The target is urease accessory protein UreH from Sulfolobaceae, possibly a single domain of it.

Target sequence: MKALLKVENSLIERTGSLNALFLGDTLMIVNPSEVLAHEDEIKISITSNGIITDQAFTKILSNSNVRITYEIKGNFLFIPHPILFYNNARAKIDTTFIVNQKAKIIEAYALGREGHGEKFEKGKIKAITKIYSSDGELLVFDVLRIEDKSYMKTVGSSGLITTYEIDGKEINIEKIPVNSEDVEEEWLKVR

Starting minibinder sequence: MEKEIVRLVDEKGESIDVKKRKDSPIKLKKGDFVVLNGKKYRVEFIGSAFSLKEDVIDLDDWLDI

Folding the sequences together gives this model.
Amino acid sequence: MKALLKVENSLIERTGSLNALFLGDTLMIVNPSEVLAHEDEIKISITSNGIITDQAFTKILSNSNVRITYEIKGNFLFIPHPILFYNNARAKIDTTFIVNQKAKIIEAYALGREGHGEKFEKGKIKAITKIYSSDGELLVFDVLRIEDKSYMKTVGSSGLITTYEIDGKEINIEKIPVNSEDVEEEWLKVR
Amino acid sequence: MEKEIVRLVDEKGESIDVKKRKDSPIKLKKGDFVVLNGKKYRVEFIGSAFSLKEDVIDLDDWLDI
Repeated sequence: MKALLKVENSLIERTGSLNALFLGDTLMIVNPSEVLAHEDEIKISITSNGIITDQAFTKILSNSNVRITYEIKGNFLFIPHPILFYNNARAKIDTTFIVNQKAKIIEAYALGREGHGEKFEKGKIKAITKIYSSDGELLVFDVLRIEDKSYMKTVGSSGLITTYEIDGKEINIEKIPVNSEDVEEEWLKVR
Repeated sequence: MEKEIVRLVDEKGESIDVKKRKDSPIKLKKGDFVVLNGKKYRVEFIGSAFSLKEDVIDLDDWLDI
């Protein structure tokens, strides 16, 4: 699947299976299957002064090689549900935020379904997050690179929640390592 | 192919070196926040000198560029 979703103000341009719904101040990204698999490739570009979320966990299946690209601009709260990586998943996630004045961003990743006895033992995940001010200055450069079991030594847990708070030139970054089975509960606390 | 060394300092004052191409689309400067696998750093300096550190992360490899 190749999907494109572009939202600017109330205008929606899209191809493929992704859609967007406006629910008051909230823009909800919809992937009906909740799954990315095979060689799936999605690109999401949003300009917003409100809340941006999605419908549910995005599940990246075993034996996949997927690419996700985000570009989010404005003054926003970005709170997508966690991304769950199955064992043997491969994913590249490139996220760019351009913050006019204020943003709060929550990124949540879960490795394997440990509550179902599945551990993430094989796979390759590369998630790059860049946060710019509106004048083009880079404020945050965040790289998460996981290959097989490398997270056990580097991250120290099978799940990670990152919060970024941007207020002009003030930047606060929090990292919350948790077990993959606890990621949703922790995400609910910090949103 | 010209690379530069970026020294990163964590919250405890411990440092690591990374390297990247000078013409990289990622432009870093002193004071920038850099997070690598969940560990927070700030850019201490950027120089064209070589690193004497044992383990130097190649950001060009990490970025796949």

All structures and changes in binding described here are computational predictions, and none has been confirmed by experiment.

## Mutant 1: positions 37 and 40

Changing binder asparagine 37 to tyrosine and lysine 40 to aspartate weakens predicted binding. In the parent, Asn37 hydrogen-bonds to the target's Thr154 and to the backbone of Val143 and Arg145, while Lys40 lies against target Ile173 and bonds to its backbone. The mutant cannot be placed reliably on the target, so disruption of these bonds is only an inference.

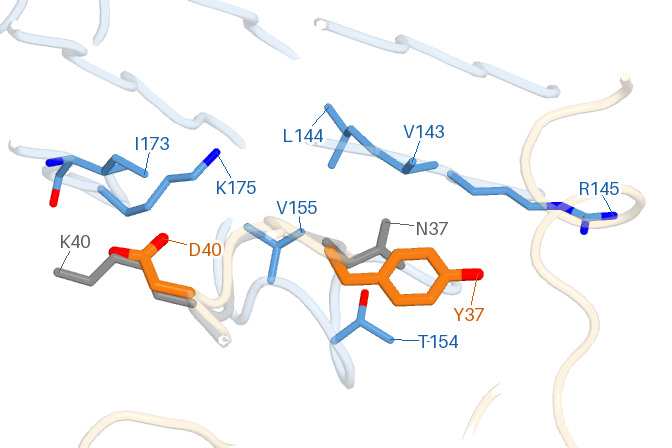
Asparagine 37 to tyrosine and lysine 40 to aspartate, overlaid on the parent's pose, with old side chains in gray, new ones in orange and target residues, including Arg145, Thr154 and Ile173, in blue. The close-ups each come from a single predicted structure, whose polar contacts are dashed; the text counts only contacts that most of the models share.

## Mutant 2: positions 29 and 62

The mutant combining lysine 29 to valine with tryptophan 62 to leucine ranks lower than the parent. Lys29 forms a salt bridge with target Glu137, and Trp62 rests on target Val143 and Arg145. Valine cannot pair with a charge and leucine offers less surface than an indole ring, but without a dependable model of the complex neither explanation can be checked.

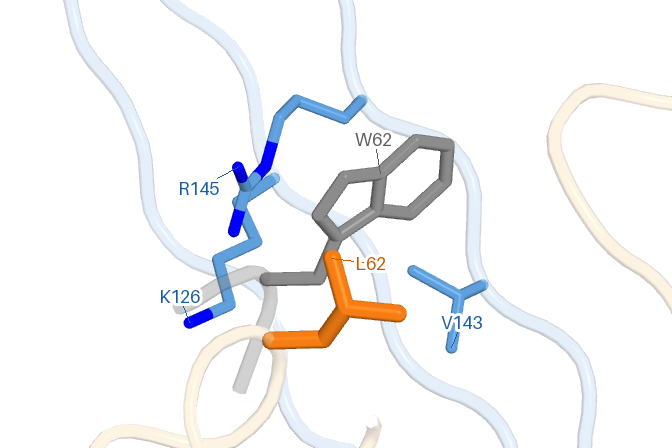
Tryptophan 62 to leucine, beside target Lys126, Val143 and Arg145.

## Mutant 3: positions 28 and 63

With leucine 28 to proline and leucine 63 to valine, predicted affinity falls. The parent's Leu28 only grazes the target, whereas the helical Leu63 sits against target Ile128 and Phe141. The mutant's binding geometry is uncertain. Proline may distort the loop, or the shorter valine, which is less suited to helices, may cover this hydrophobic patch poorly.

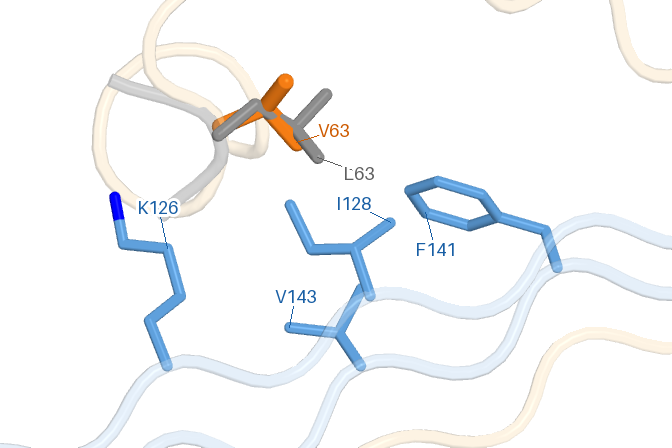
Leucine 63 to valine, near target Ile128, Phe141 and Val143.

## Mutant 4: positions 62 and 64

Tryptophan 62 to leucine, now paired with aspartate 64 to asparagine, underperforms the parent in silico. The substitutions remove both the ring that covers target Val143 and Arg145 and the charge that pairs with target Lys92 and Lys126. Either loss could matter, and no trustworthy pose emerges to distinguish them.

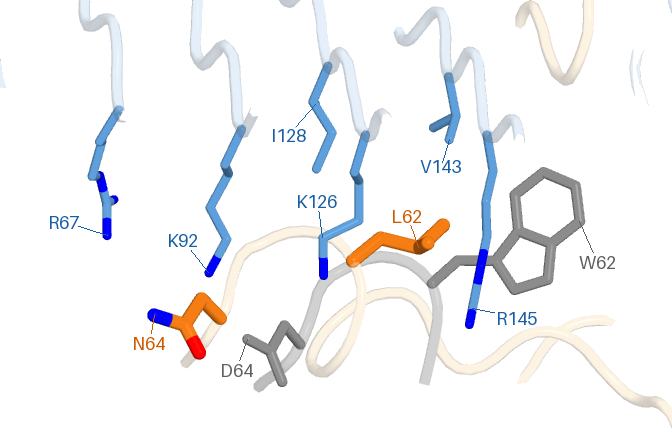
Tryptophan 62 to leucine and aspartate 64 to asparagine, with target Lys92, Lys126, Val143 and Arg145.

## Mutant 5: positions 35 and 65

On changing valine 35 to isoleucine and isoleucine 65 to phenylalanine, predicted affinity rises sharply. Ile35 preserves the backbone hydrogen bonds to target Phe141 and Val143, though it no longer touches Ile173. Where Ile65 has no stable contact, Phe65 lies among target Lys124, Lys126, Arg145, Ile146 and Glu147 and makes a backbone hydrogen bond to Lys126.

The aliphatic stems of long charged residues can cradle an aromatic ring, which plausibly outweighs losses elsewhere, including the salt bridge from binder Asp64 to target Lys126. The two substitutions are not separated, however, and both pass into the new parent.

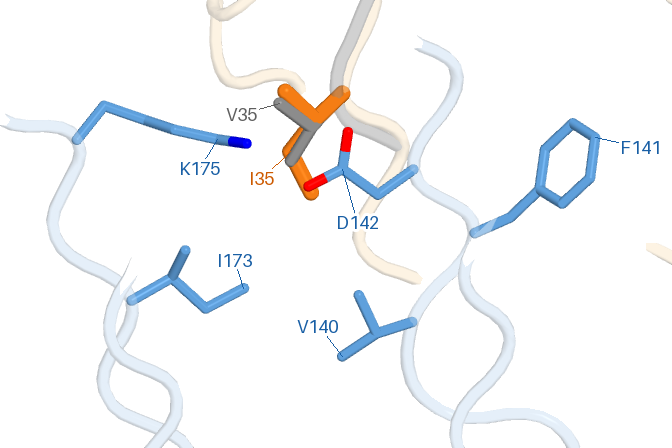
Valine 35 to isoleucine, beside target Phe141, Asp142, Ile173 and Lys175.

## Mutant 6: positions 37 and 65

Asparagine 37 to methionine together with phenylalanine 65 to glutamate makes predicted binding much weaker. Methionine lacks the amide suited to bonding with the backbone of target Arg145, and glutamate replaces the ring with a negative charge, potentially close to target Glu147. These explanations are tentative because the mutant has no well-defined position on the target.

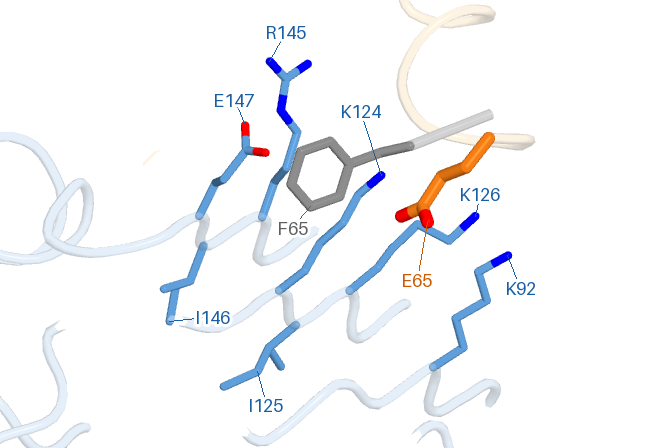
Phenylalanine 65 to glutamate, overlaid on the parent's pose, among target Lys124, Lys126, Arg145 and Glu147.

## Mutant 7: position 29

Lysine 29 to arginine leaves predicted affinity essentially unchanged. Arginine keeps the salt bridge with target Glu137 but gives up lysine's close fit against that residue and its hydrogen bond to the backbone of target Leu138. Those contacts appear to contribute little, and the parent retains lysine.

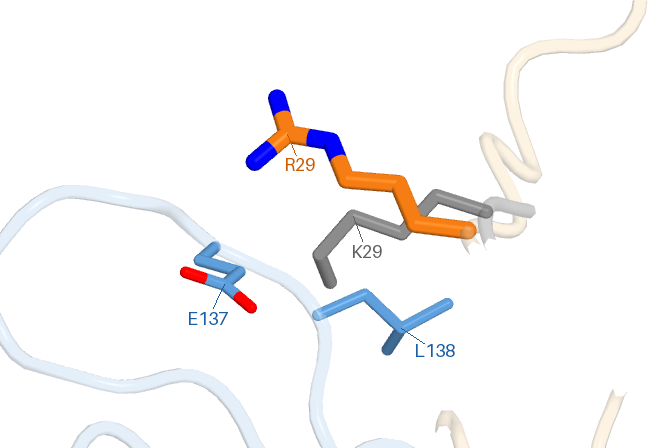
Lysine 29 to arginine, next to target Glu137 and Leu138.

## Mutant 8: position 40

The single substitution of lysine 40 to isoleucine outperforms the parent in silico. The hydrogen bond to the backbone of target Ile173 disappears, but isoleucine stays against that residue and also reaches target Lys175. A branched hydrocarbon probably suits this surface better, and removing a positive charge near Lys175 may help as well. Ile40 is carried forward.

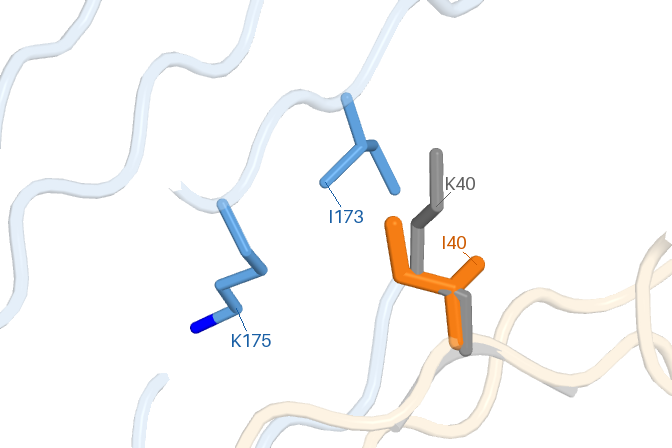
Lysine 40 to isoleucine, with target Ile173 and Lys175.

## Mutant 9: positions 28 and 65

Combining leucine 28 to glycine with phenylalanine 65 to tryptophan gives a mutant that ranks far lower. Trp65 keeps most of phenylalanine's contacts, exchanging target Ile146 for Ile125. Gly28 loses a marginal contact with target Leu138, and binder Lys29 no longer bonds to that residue's backbone. Such small differences do not explain so large a fall, although a looser loop or an oversized ring might contribute.

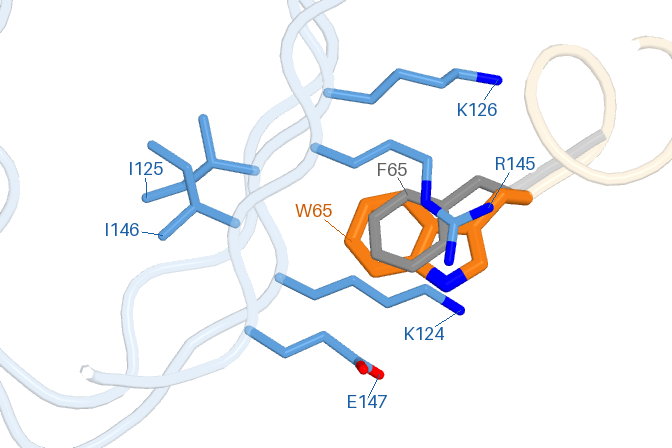
Phenylalanine 65 to tryptophan, among target Lys124, Ile125, Lys126, Arg145 and Glu147.

## Mutant 10: positions 36 and 37

After leucine 36 to phenylalanine and asparagine 37 to glycine, predicted affinity falls steeply. Either residue at position 36 merely brushes target Val143. Gly37, however, loses asparagine's hydrogen bonds to the backbone of target Val143 and Arg145 and scarcely reaches Thr154. This loss of anchoring is the likelier cause, and new contacts from binder Trp62 and Leu63 do not compensate.

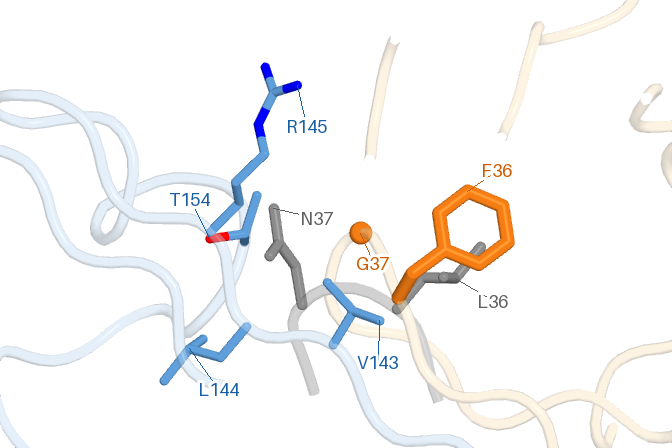
Leucine 36 to phenylalanine and asparagine 37 to glycine, near target Val143, Arg145 and Thr154.

## Mutant 11: position 29

With lysine 29 to histidine, the mutant ranks about level with the parent, which is retained. Histidine makes no persistent contact, so both the salt bridge to target Glu137 and the hydrogen bond to target Leu138 vanish at no evident cost. Together with the arginine result, this suggests that the charge pair is dispensable, as solvent-exposed salt bridges often are.

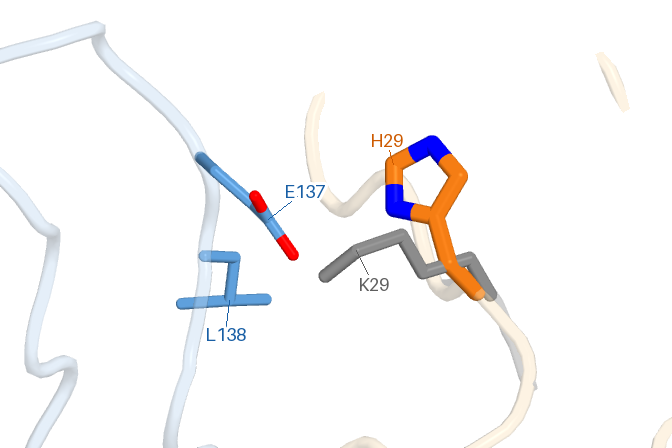
Lysine 29 to histidine, next to target Glu137 and Leu138.

## Mutant 12: positions 59 and 65

Leucine 59 to phenylalanine and phenylalanine 65 to serine jointly weaken predicted binding. Residue 59 meets target Phe141 in both designs. Ser65 offers a hydrogen bond to target Arg145 in place of the ring's broad contact with the strands bearing Lys126 and Arg145, and that lost surface probably accounts for the decline.

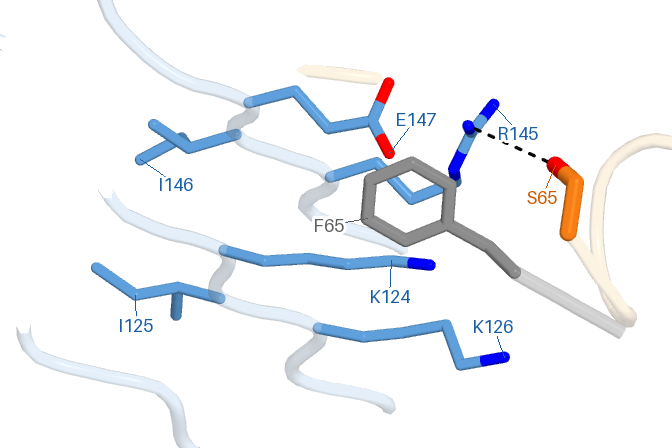
Phenylalanine 65 to serine, with target Lys124, Lys126, Arg145 and Glu147.

## Mutant 13: positions 26 and 62

A mutant carrying isoleucine 26 to valine and tryptophan 62 to leucine underperforms in silico. Val26 maintains contact with target Phe141, but Leu62 only skims target Val143 and Arg145, and binder Phe65 loses touch with target Glu147. Leu62 has now ranked lower alongside three different substitutions, which points to a need for the larger ring without isolating it.

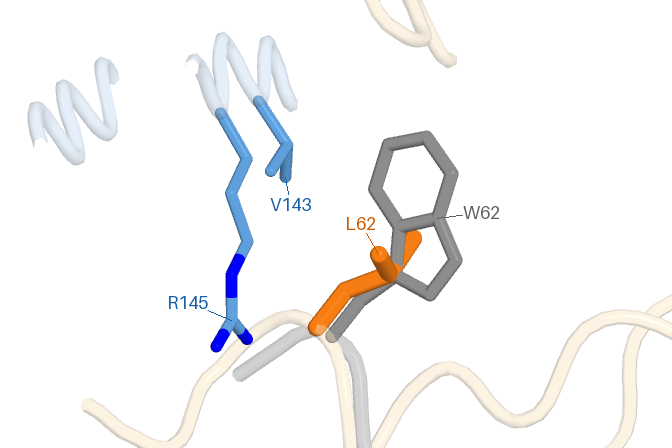
Tryptophan 62 to leucine, beside target Val143 and Arg145.

## Mutant 14: positions 32 and 38

Changing aspartate 32 to valine and glycine 38 to valine makes predicted binding stronger. Both original residues hardly reach the target. Val32 now leans on target Leu138, and Val38 settles against target Val155, Leu160 and Lys175, while binder Ile35 loses its contact with Lys175 and binder Lys29 its bond to Leu138. Added hydrophobic contact at either site could explain the gain, and both valines enter the parent.

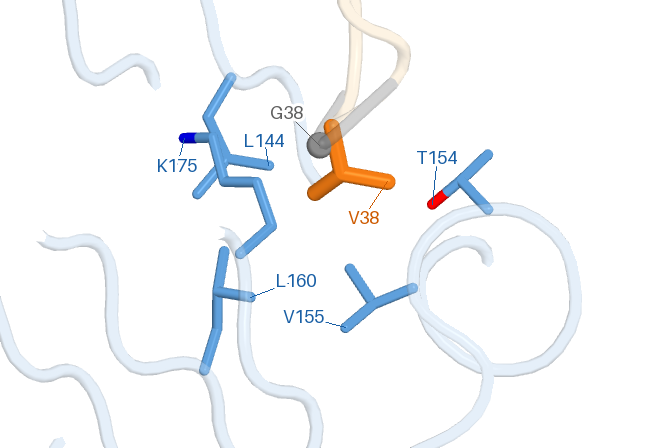
Glycine 38 to valine, near target Val155, Leu160 and Lys175.

## Mutant 15: positions 35 and 65

With isoleucine 35 to valine and phenylalanine 65 to leucine, predicted affinity falls. Val35 reproduces the backbone bonds to target Phe141 and Val143 and the contact with Asp142, whereas Leu65 finds no lasting partner. Contacts gained elsewhere, including a restored salt bridge from binder Asp64 to target Lys126, do not make up the difference. The pattern suggests that hydrophobicity alone is insufficient at position 65.

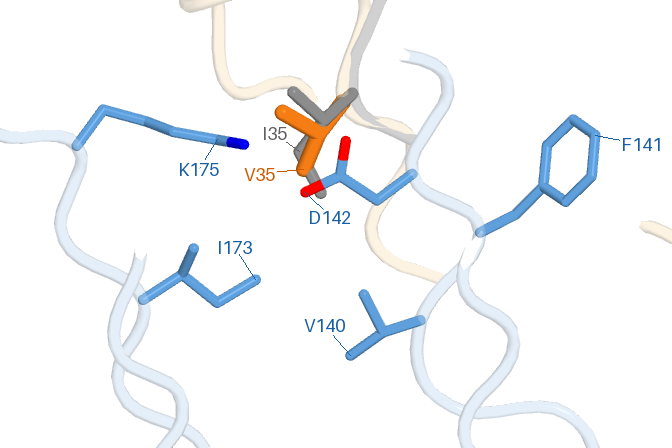
Isoleucine 35 to valine, beside target Phe141, Asp142 and Lys175.

## Mutant 16: positions 33 and 62

Phenylalanine 33 to valine plus tryptophan 62 to aspartate ranks lower than the parent. Val33 keeps the backbone pairing with target Leu139 and Phe141 and still touches Val140, Ile171 and Ile173, albeit with a smaller side chain. Asp62 forms salt bridges with target Lys126 and Arg145, but binder Leu59 parts from target Phe141 and binder Phe65 from target Lys124. The new charge pairs seem not to repay the removal of the two rings.

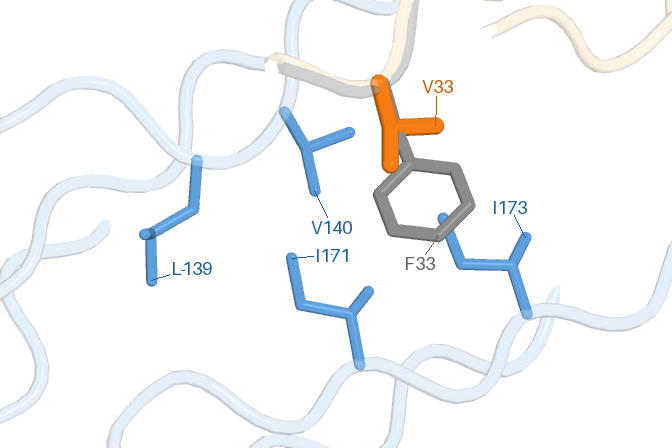
Phenylalanine 33 to valine, among target Leu139, Val140, Ile171 and Ile173.

## Mutant 17: positions 36 and 38

When leucine 36 to valine accompanies valine 38 to leucine, predicted binding is weaker. Position 36 remains marginal to the interface. Leu38 keeps target Leu160 but trades Val155 and Lys175 for Leu144 and Tyr151, and the adjacent binder Asn37 loses its hydrogen bonds to target Val143 and Arg145 and its contact with Thr154. The longer side chain may push the loop out of position.

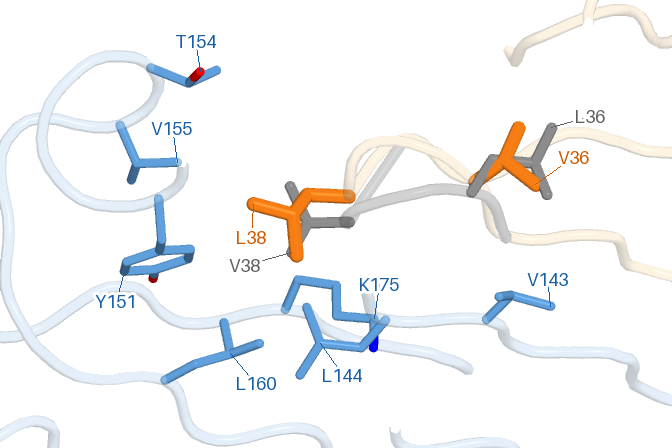
Leucine 36 to valine and valine 38 to leucine, with target Val143, Leu144, Tyr151, Val155 and Leu160.

## Mutant 18: positions 32 and 63

Valine 32 to glutamate combined with leucine 63 to glutamate underperforms the parent in silico. Glu32 still touches target Leu138 but brings a like charge close to Glu137, whose salt bridge with binder Lys29 is lost. Glu63 keeps the backbone bond to target Lys126 and the contact with Phe141, while shifting from Val143 to Ile128. Repulsion at the first site and a charge on nonpolar surface at the second are both plausible penalties.

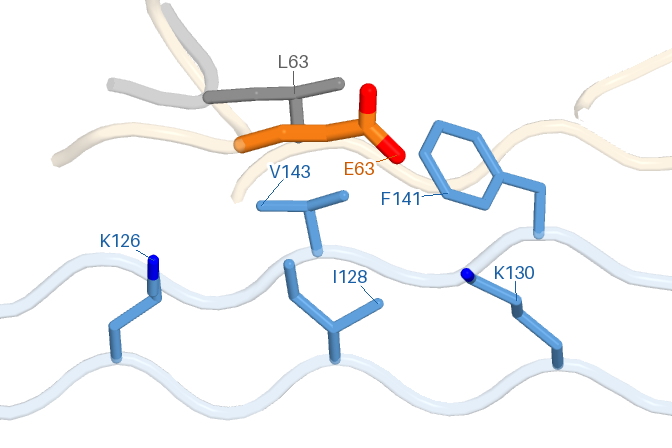
Leucine 63 to glutamate, near target Lys126, Ile128, Phe141 and Val143.

## The resulting design and the target's preferences

Mutant 14 is the best design overall and ranks far higher than the starting sequence. It carries aspartate 32 to valine, valine 35 to isoleucine, glycine 38 to valine, lysine 40 to isoleucine and isoleucine 65 to phenylalanine.

Final sequence: MEKEIVRLVDEKGESIDVKKRKDSPIKLKKGVFVILNVKIYRVEFIGSAFSLKEDVIDLDDWLDF

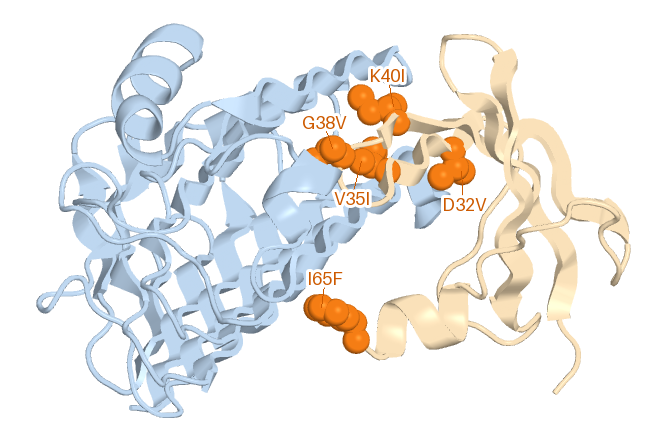
The final complex, with the target in pale blue, the binder in pale orange and side chains that differ from the start as orange spheres.

The predictions favor a binder that pairs a strand with the target's Leu139 to Val143 segment, through the backbone of binder positions 33, 35 and 37. Phenylalanine at 33 and isoleucine at 35 serve in the best design, although valine preserves the pairing at both. Asparagine appears preferred at 37, where it also bonds to the backbone of target Arg145. Around this strand, the models favor compact, branched hydrophobic residues: valine at 32 against target Leu138, valine at 38 against Val155 and Leu160, and isoleucine at 40 against Ile173. Only the gain from Ile40 is established by a single substitution.

At the binder's C-terminal end, the predictions favor tryptophan at 62 over target Val143 and Arg145, and phenylalanine at 65 among target Lys124, Lys126 and Arg145. Nonpolar residues at binder positions 26, 59 and 63 cover target Phe141, while binder position 29 accepts lysine, arginine or histidine.

The evidence on what to avoid comes from paired substitutions and is therefore less certain. Predicted binding is weaker in mutants that replace binder Asn37, Trp62 or Phe65, enlarge Val38 to leucine, put glycine or proline at 28, or place acidic side chains at 32, 40 or 63.